Side-chain requirements for a minibinder against a Ditrysia odorant binding protein

The helical surface of this odorant binding protein from Ditrysia posed a mixed chemical problem. Its methionines and leucines lay among lysines and glutamates, so a binder had to cover nonpolar side chains beside charged groups that are costly to remove from water.

Target sequence: MTEEELKAEFTKHVMKCLKTNPVEMAELTNLQKLIVPQRNDVKCLLACAYKSEGLMTQDGLYNLEHAYKVAELTKNGDEKRLENGKKMSDLCSEVNKQKVSDGEKGCERAGLMFKCGVENAPKFGFKL

Starting minibinder, 73 residues: VKVDVEKMTLLERAALLREHGTPTMREIAADVKEIYAKLGGKGDFANEEEAPPDTRPLLILLRDVLEMANREQ

Computed backbone of the complex, before any changes:
């Protein structure tokens, strides 16, 4: 699975979630530019998409097991790339230790997950 | 035959994805009209830089997805 195919899969989940979690059009532009959202409605959109795709559990937590499966699917015969994917996943799973106020909704944690991905993906050789 | 996606409106881009896209690309396209309306979108524009802000993000998204479809051809 290529990075482009992975992006298309996530985009599919975001589109589905926009039906129940609409946001201002300008916020979609910001997400496409990888700007970390500040608004709770945008964070809840991300939580819906992460839960639908499986990177967030239904309890609102980062799903490290799923992240490892994604790393395997996207290694494309490159074991260094697999190692980097797992390292990034381990790093971003630390969002589970951060205190949030919205419990299983996961909106605040989804924002932390998005921020971690944006800040760290390039460091591990990945494009978002 | 490849087409010039930048000359295609939002709904034309969605239709092309439904016709020629992978299952995932077709799912992205399936609800574009409903989502556009829910987000307050008006009109159906092709030029991404001149498009109203309410059209531009979806135009860019569908262009990016169509470029993936073209690469698989």
């Amino acid at each position: 699975m290529t990075e482009e195919e992975l992006k298309a899969e996530f985009t599919k989940h975001v589109m589905k979630c926009l039906k129940t979690n609409p946001v201002e059009m300008a916020e979609l532009t910001n997400l496409q530019k990888l700007i970390v959202p500040q608004r709770n409605d945008v964070k809840c959109l991300l939580a819906c998409a992460y839960k639908s795709e499986g990177l967030m559990t239904q309890d609102g937590l980062y799903n490290l097991e799923h992240a490892y499966k994604v790393a395997e699917l996207t290694k494309n015969g490159d074991e260094k790339r697999l190692e980097n994917g797992k390292k990034m996943s381990d790093l971003c799973s630390e969002v589970n230790k951060q205190k949030v106020s919205d419990g299983e909704k996961g909106c605040e944690r989804a924002g932390l997950m998005f921020k971690c991905g944006v800040e760290n993906a390039p460091k591990f050789g990945f494009k978002l | 035959v490849k087409v010039d996606v930048e000359k295609m409106t939002l709904l034309e881009r969605a239709a092309l994805l439904r016709e020629h896209g992978t299952p995932t690309m077709r799912e992205i396209a399936a609800d574009v009209k409903e989502i556009y309306a829910k987000l307050g979108g008006k009109g159906d524009f092709a030029n991404e830089e001149e498009a109203p802000p309410d059209t531009r993000p979806l135009l860019i998204l569908l262009r990016d997805v169509l470029e993936m479809a073209n690469r698989e051809q």

The binder met the target through its second and third helices. Each mutant was made from the running best, initially the starting design, and compared with it. All structures and effects on binding were computed, and none was measured experimentally.

(1) The first mutant changed binder isoleucine 28 to tryptophan and isoleucine 35 to aspartate, both in helix 2. Ile28 had rested on target Ala8, Thr11 and Lys12, and Ile35 on target Met15, Leu18 and Lys19. With both substitutions, the modelled complex seemed far more loosely bound. No reliable pose emerged. Crowding by tryptophan or burial of the aspartate could have been responsible.

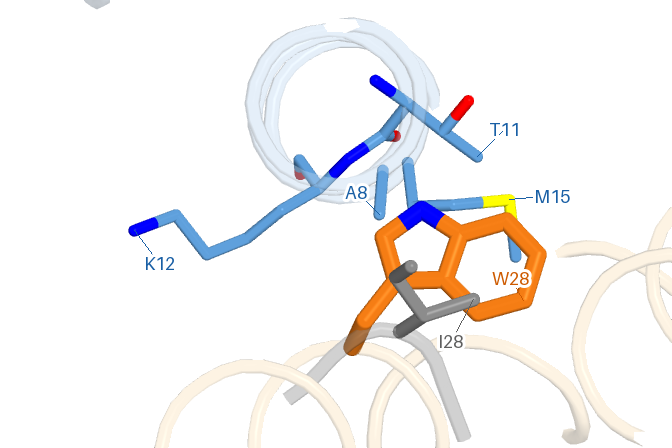
Isoleucine 28 to tryptophan, overlaid on the earlier pose, with the old side chain gray, the new one orange and target Ala8, Thr11, Lys12 and Met15 blue. Here and below, any dashes link polar atoms that lie close in one sampled model; the text follows the consensus of the predictions, so the two can differ.

(2) In helix 3, binder proline 53, which had grazed target Met25, was changed to tryptophan. Predicted affinity went down, and the binder could not be placed with confidence. So marginal a contact explained little, although the rigid proline may have helped shape the start of the helix.

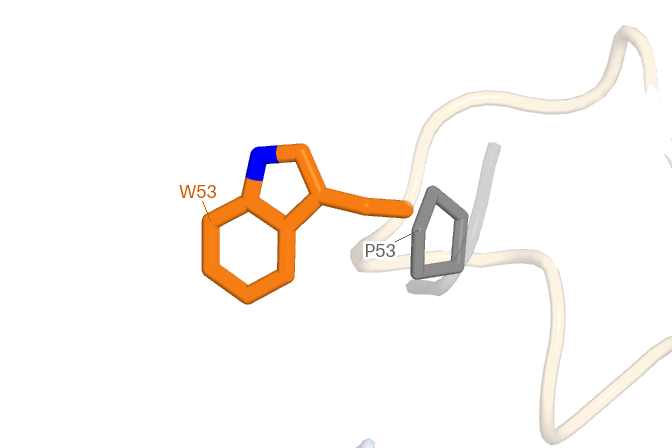
Proline 53 to tryptophan, with no target residue near enough to be drawn.

(3) This mutant combined isoleucine 35 to tryptophan with aspartate 54 to methionine. Binder Ile35 had touched target Met15, Leu18 and Lys19, while Asp54 had lain against target Met25. Against the running best, the mutant lost heavily on predicted affinity. Its pose was uncertain. The indole may have been too large for the site, but its effect could not be separated from that of the methionine.

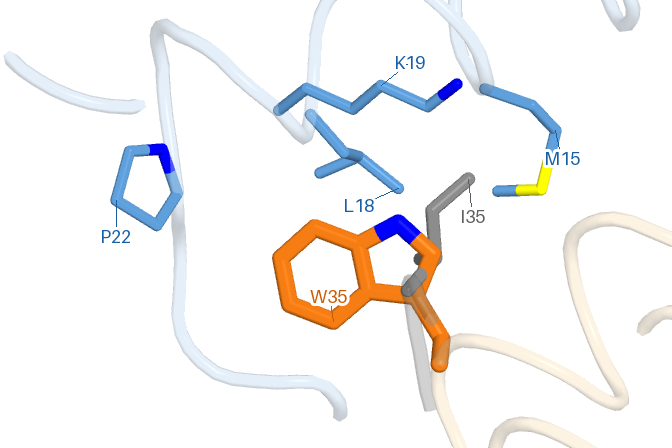
Isoleucine 35 to tryptophan, beside target Met15, Leu18, Lys19 and Pro22.

(4) Binder threonine 24 was changed to tyrosine. The threonine had fitted against target Ala8, Glu9 and Lys12 and formed a hydrogen bond to Glu9. Computed binding trailed that of the running best by a wide margin, with no dependable pose. A long aromatic side chain probably could not reproduce the close polar fit of threonine.

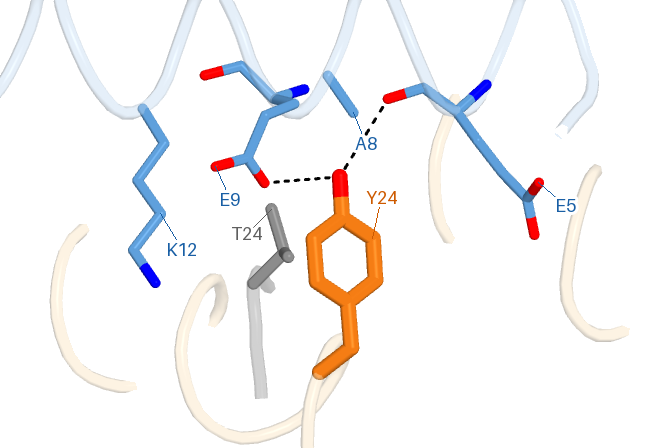
Threonine 24 to tyrosine, beside target Glu5, Ala8, Glu9 and Lys12.

(5) Binder arginine 71, which had formed a salt bridge with target Glu4, was changed to valine. With valine, the predicted complex seemed more loosely bound. Its geometry was unresolved, but a short neutral side chain cannot form an ion pair, which probably explained the loss.

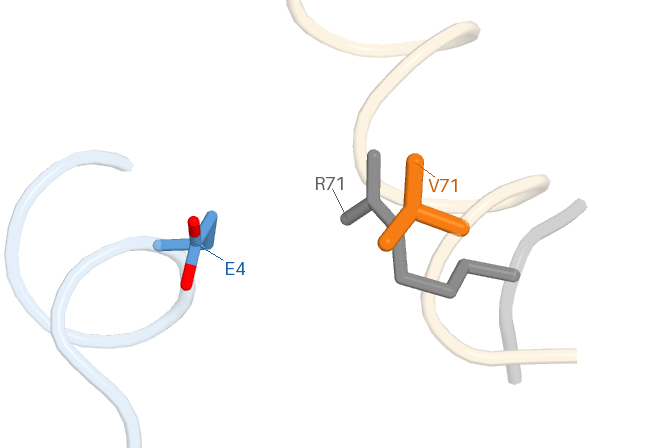
Arginine 71 to valine, beside target Glu4.

(6) Binder glutamate 27 was changed to tryptophan. The glutamate had lain along target Lys12 and paired with the charges of both Lys12 and Lys16. Predicted affinity fell sharply, and no trustworthy pose was found. These lysines presumably favored a carboxylate over a bulky neutral ring.

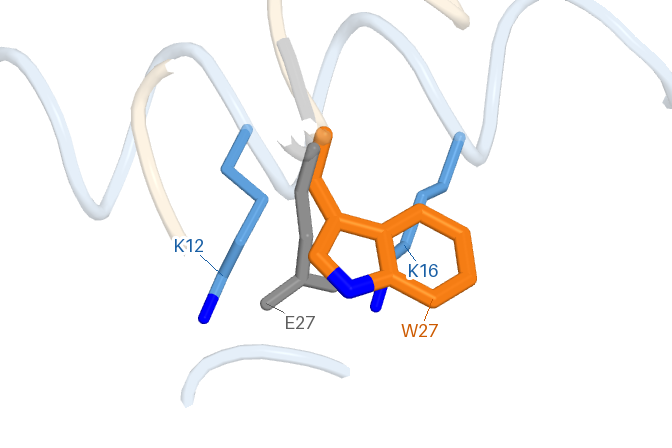
Glutamate 27 to tryptophan, overlaid on the earlier pose beside target Lys12 and Lys16.

(7) This mutant paired aspartate 31 to tryptophan with aspartate 54 to tyrosine. Binder Asp31 had made a salt bridge with target Lys19, and Asp54 had touched target Met25. Against the running best, it lost greatly on computed affinity and had no well-defined placement. The missing ion pair or the bulk of either ring could have contributed.

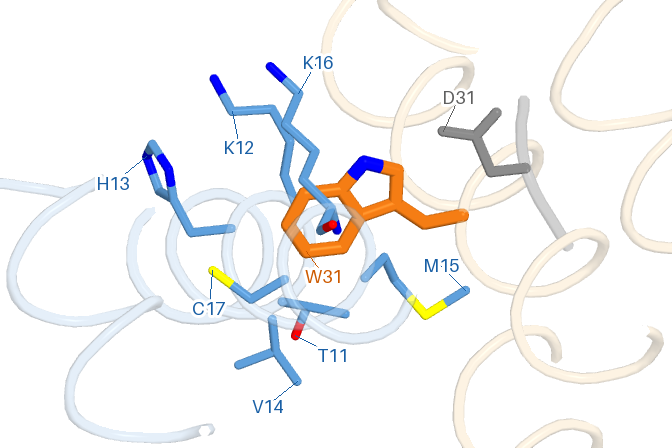
Aspartate 31 to tryptophan, overlaid on the earlier pose near target residues including Lys12, Met15 and Lys16.

(8) Binder leucine 61, which had rested on target Thr11 from helix 3, was changed to isoleucine. Predicted binding surpassed that of the running best, and the substitution was carried forward. Ile61 now lay against target Met15, as did binder Val32. Moving the branch point apparently improved the fit around the methionine without altering size or polarity.

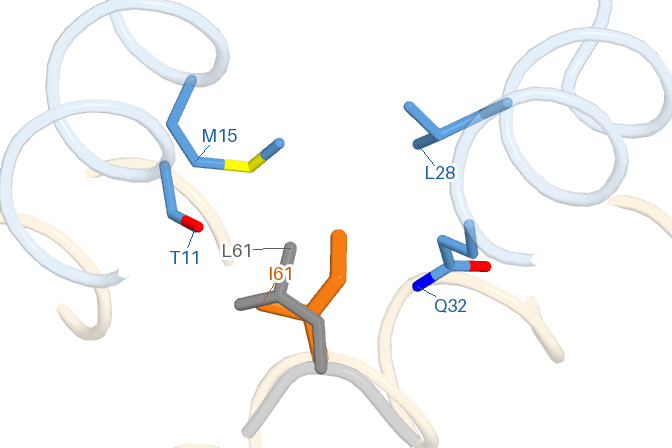
Leucine 61 to isoleucine, beside target Thr11, Met15, Leu28 and Gln32.

(9) Binder isoleucine 61, in contact with target Met15, was next changed to arginine. With arginine, the modelled complex seemed much more loosely bound, and its arrangement was uncertain. The position probably required a compact hydrocarbon and could not accommodate a long, charged side chain.

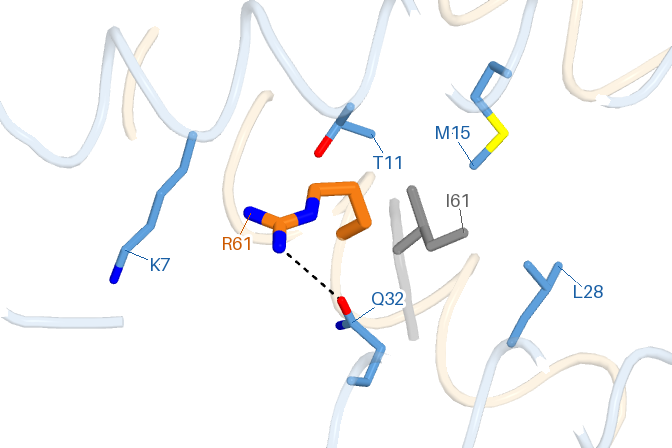
Isoleucine 61 to arginine, beside target Lys7, Thr11, Met15, Leu28 and Gln32.

(10) This mutant changed threonine 24 to glycine and leucine 58 to glutamate. Binder Thr24 had contacted target Ala8, Glu9 and Lys12, with a hydrogen bond to Glu9, whereas Leu58 had only brushed target Met25. Predicted affinity dropped steeply, leaving no reliable pose. Glycine may have cost both packing and helix stability, and glutamate may have put charge in nonpolar surroundings, but neither was tested alone.

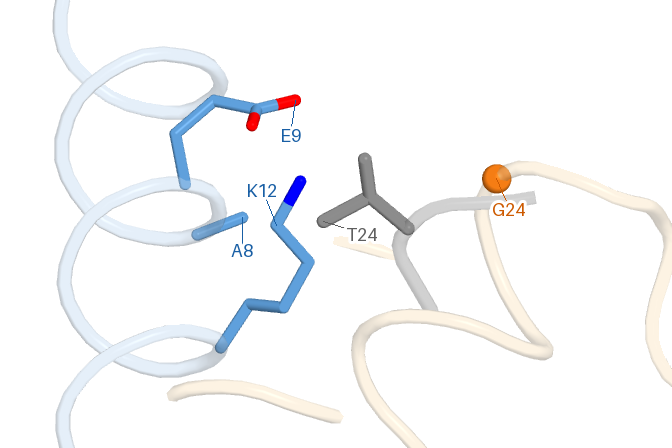
Threonine 24 to glycine, overlaid on the earlier pose beside target Ala8, Glu9 and Lys12.

(11) Binder valine 65, a helix 3 residue without persistent target contact, was changed to leucine. Against the running best, this mutant won on predicted affinity and took its place. Leu65 only just reached target Ala8. Elsewhere, binder Asp31 gained a salt bridge with target Lys16 and binder Ile35 met target Met25, while binder Val32 and Met68 lost contact with target Met15 and Ala8, respectively. The benefit may therefore have come from a small resettling of the interface.

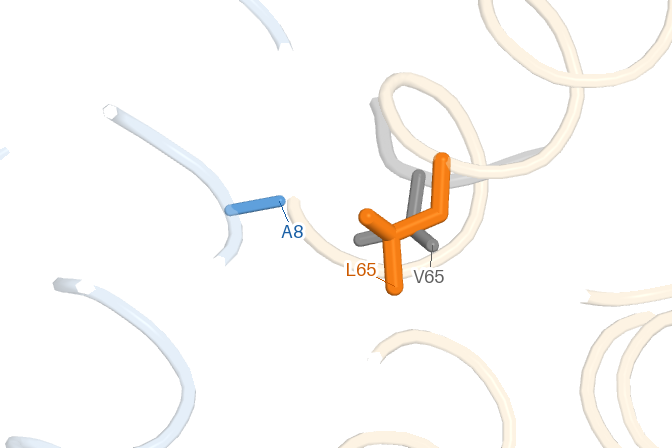
Valine 65 to leucine, beside target Ala8.

(12) This mutant combined proline 57 to aspartate with methionine 68 to glutamate. Binder Pro57 had sat against target Met25 and Leu28, with a backbone hydrogen bond to Gln32, and binder Met68 against target Glu4 and Glu5. Computed binding fell far behind that of the running best, and the pose was unresolved. Aspartate beside nonpolar groups and glutamate beside like charges were both plausible causes.

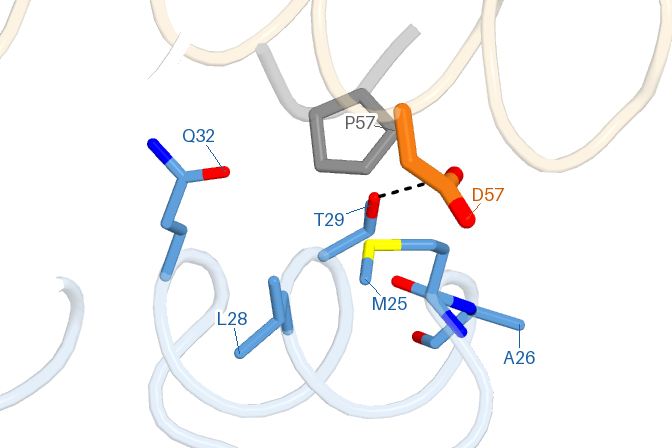
Proline 57 to aspartate, beside target Met25, Ala26, Leu28, Thr29 and Gln32.

(13) Binder glutamate 34, then in a salt bridge with target Lys19, was changed to methionine. With methionine, the predicted complex seemed about as tightly bound, and the running best was retained. Met34 made only glancing contact with the lysine. The ion pair apparently added little, perhaps because binder Asp31 also served that charge.

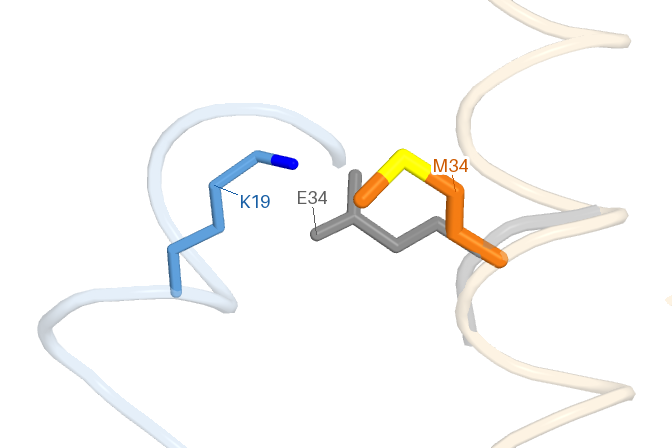
Glutamate 34 to methionine, beside target Lys19.

(14) Binder proline 57 was changed to glutamine. Its ring had touched target Met25 and Leu28, alongside a backbone hydrogen bond to Gln32. Predicted affinity went down. Gln57 lay against target Met25 and Thr29 and hydrogen bonded to Thr29 and Gln32, but the Leu28 contact disappeared, as did that between binder Ile35 and target Met25. Hydrogen bonds, which compete with water, probably did not repay the lost nonpolar packing.

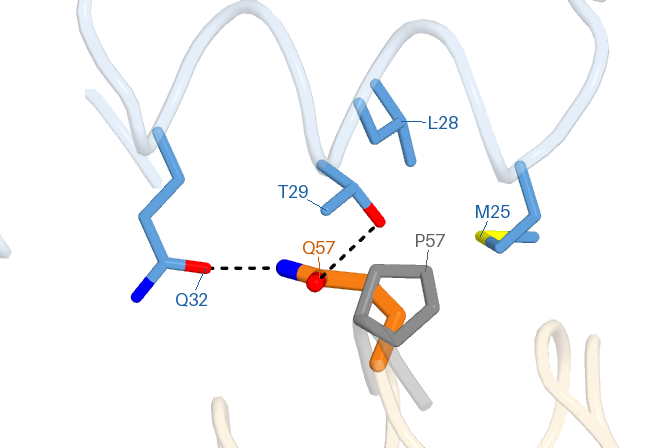
Proline 57 to glutamine, beside target Met25, Leu28, Thr29 and Gln32.

(15) Binder aspartate 54, which had rested on target Met25, was changed to leucine. Against the running best, the mutant lost on computed affinity. Leu54 kept the contact with that methionine, but binder Ile35 lost it. Leucine may have disturbed the shared packing, or aspartate may have better stabilized the beginning of helix 3.

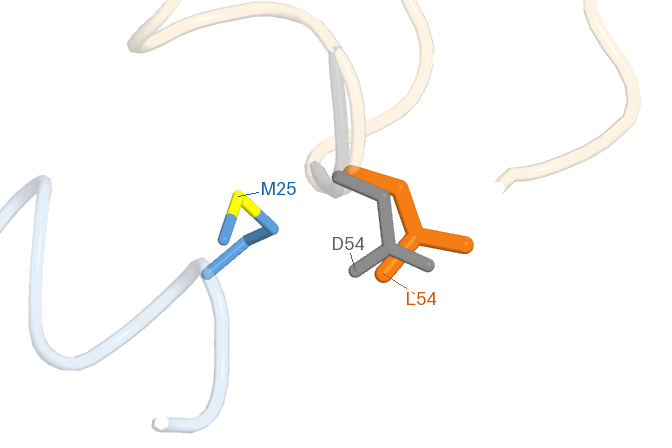
Aspartate 54 to leucine, beside target Met25.

(16) This mutant changed alanine 69 to tryptophan and glutamate 72 to glutamine. Binder Ala69 had made no lasting target contact, and Glu72 had lain near the like charge of target Glu5. Predicted binding far surpassed that of the running best, and both substitutions were carried forward. Gln72 lightly touched target Glu5, Trp69 made no consistent contact, and binder Asp64 gained a salt bridge with target Lys7. Relief of charge repulsion was a likely contributor, although an indirect effect of tryptophan could not be excluded.

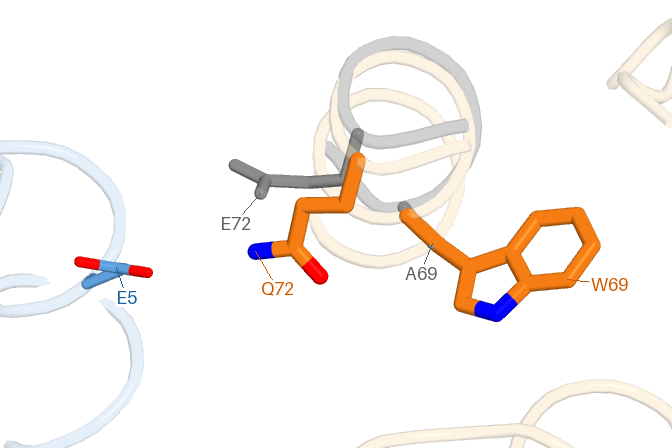
Glutamate 72 to glutamine and alanine 69 to tryptophan, shown with target Glu5.

(17) On this new background, binder aspartate 54, still against target Met25, was again changed to leucine. With leucine, the modelled complex seemed more loosely bound. Leu54 touched the same methionine, while binder Ile61 lost contact with target Met15. In both backgrounds, then, leucine appeared to unsettle packing elsewhere without gaining a new partner.

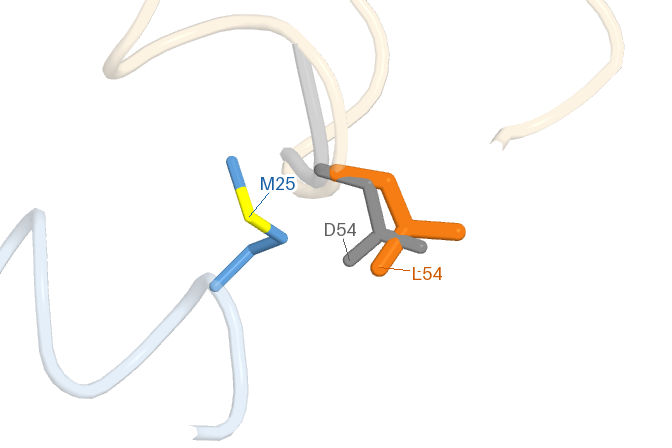
Aspartate 54 to leucine, shown with target Met25.

The best design overall was mutant 16, which was predicted to bind far better than the start. It carried leucine 61 to isoleucine, valine 65 to leucine, alanine 69 to tryptophan and glutamate 72 to glutamine.

Final sequence: VKVDVEKMTLLERAALLREHGTPTMREIAADVKEIYAKLGGKGDFANEEEAPPDTRPLLIILRDLLEMWNRQQ

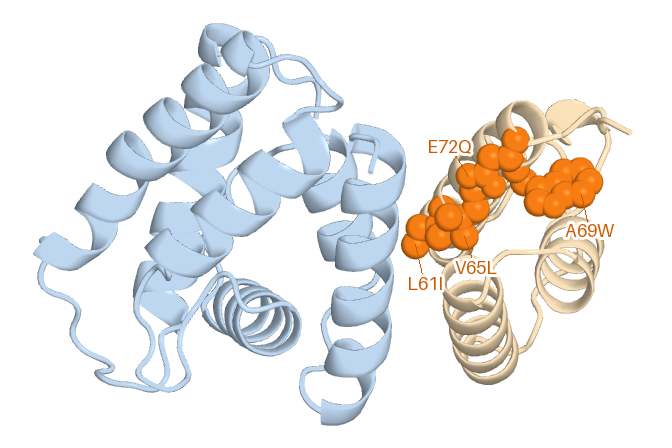
The whole final complex, with the target pale blue, the binder pale orange and the side chains that differ from the start as orange spheres.

The predictions favored a closely fitted, largely nonpolar center. Binder Ile28 covered target Thr11 and Lys12, and binder Ile61 covered target Thr11 and Met15. Binder Ile35, Leu39, Pro57 and Leu58 gathered around target Met25, together with Asp54. Single substitutions supported threonine at binder position 24, proline at 53 and 57, aspartate at 54, isoleucine at 61 and leucine at 65.

Around this center, the predictions favored complementary charge. Binder Glu27 and Asp31 faced the stretch bearing target Lys12, Lys16 and Lys19, binder Asp64 paired with target Lys7, and binder Arg71 with target Glu4, whereas the charge at binder position 34 seemed dispensable. Neutral Gln72 near target Glu5 was favored in combination with Trp69. The models argued against large aromatic residues at binder positions 24, 27 and 53 and against arginine at 61. Less certainly, because those substitutions came in pairs, they also argued against aromatic bulk at 28, 31, 35 and 54, glycine at 24, and new acidic side chains at 35, 57, 58 and 68.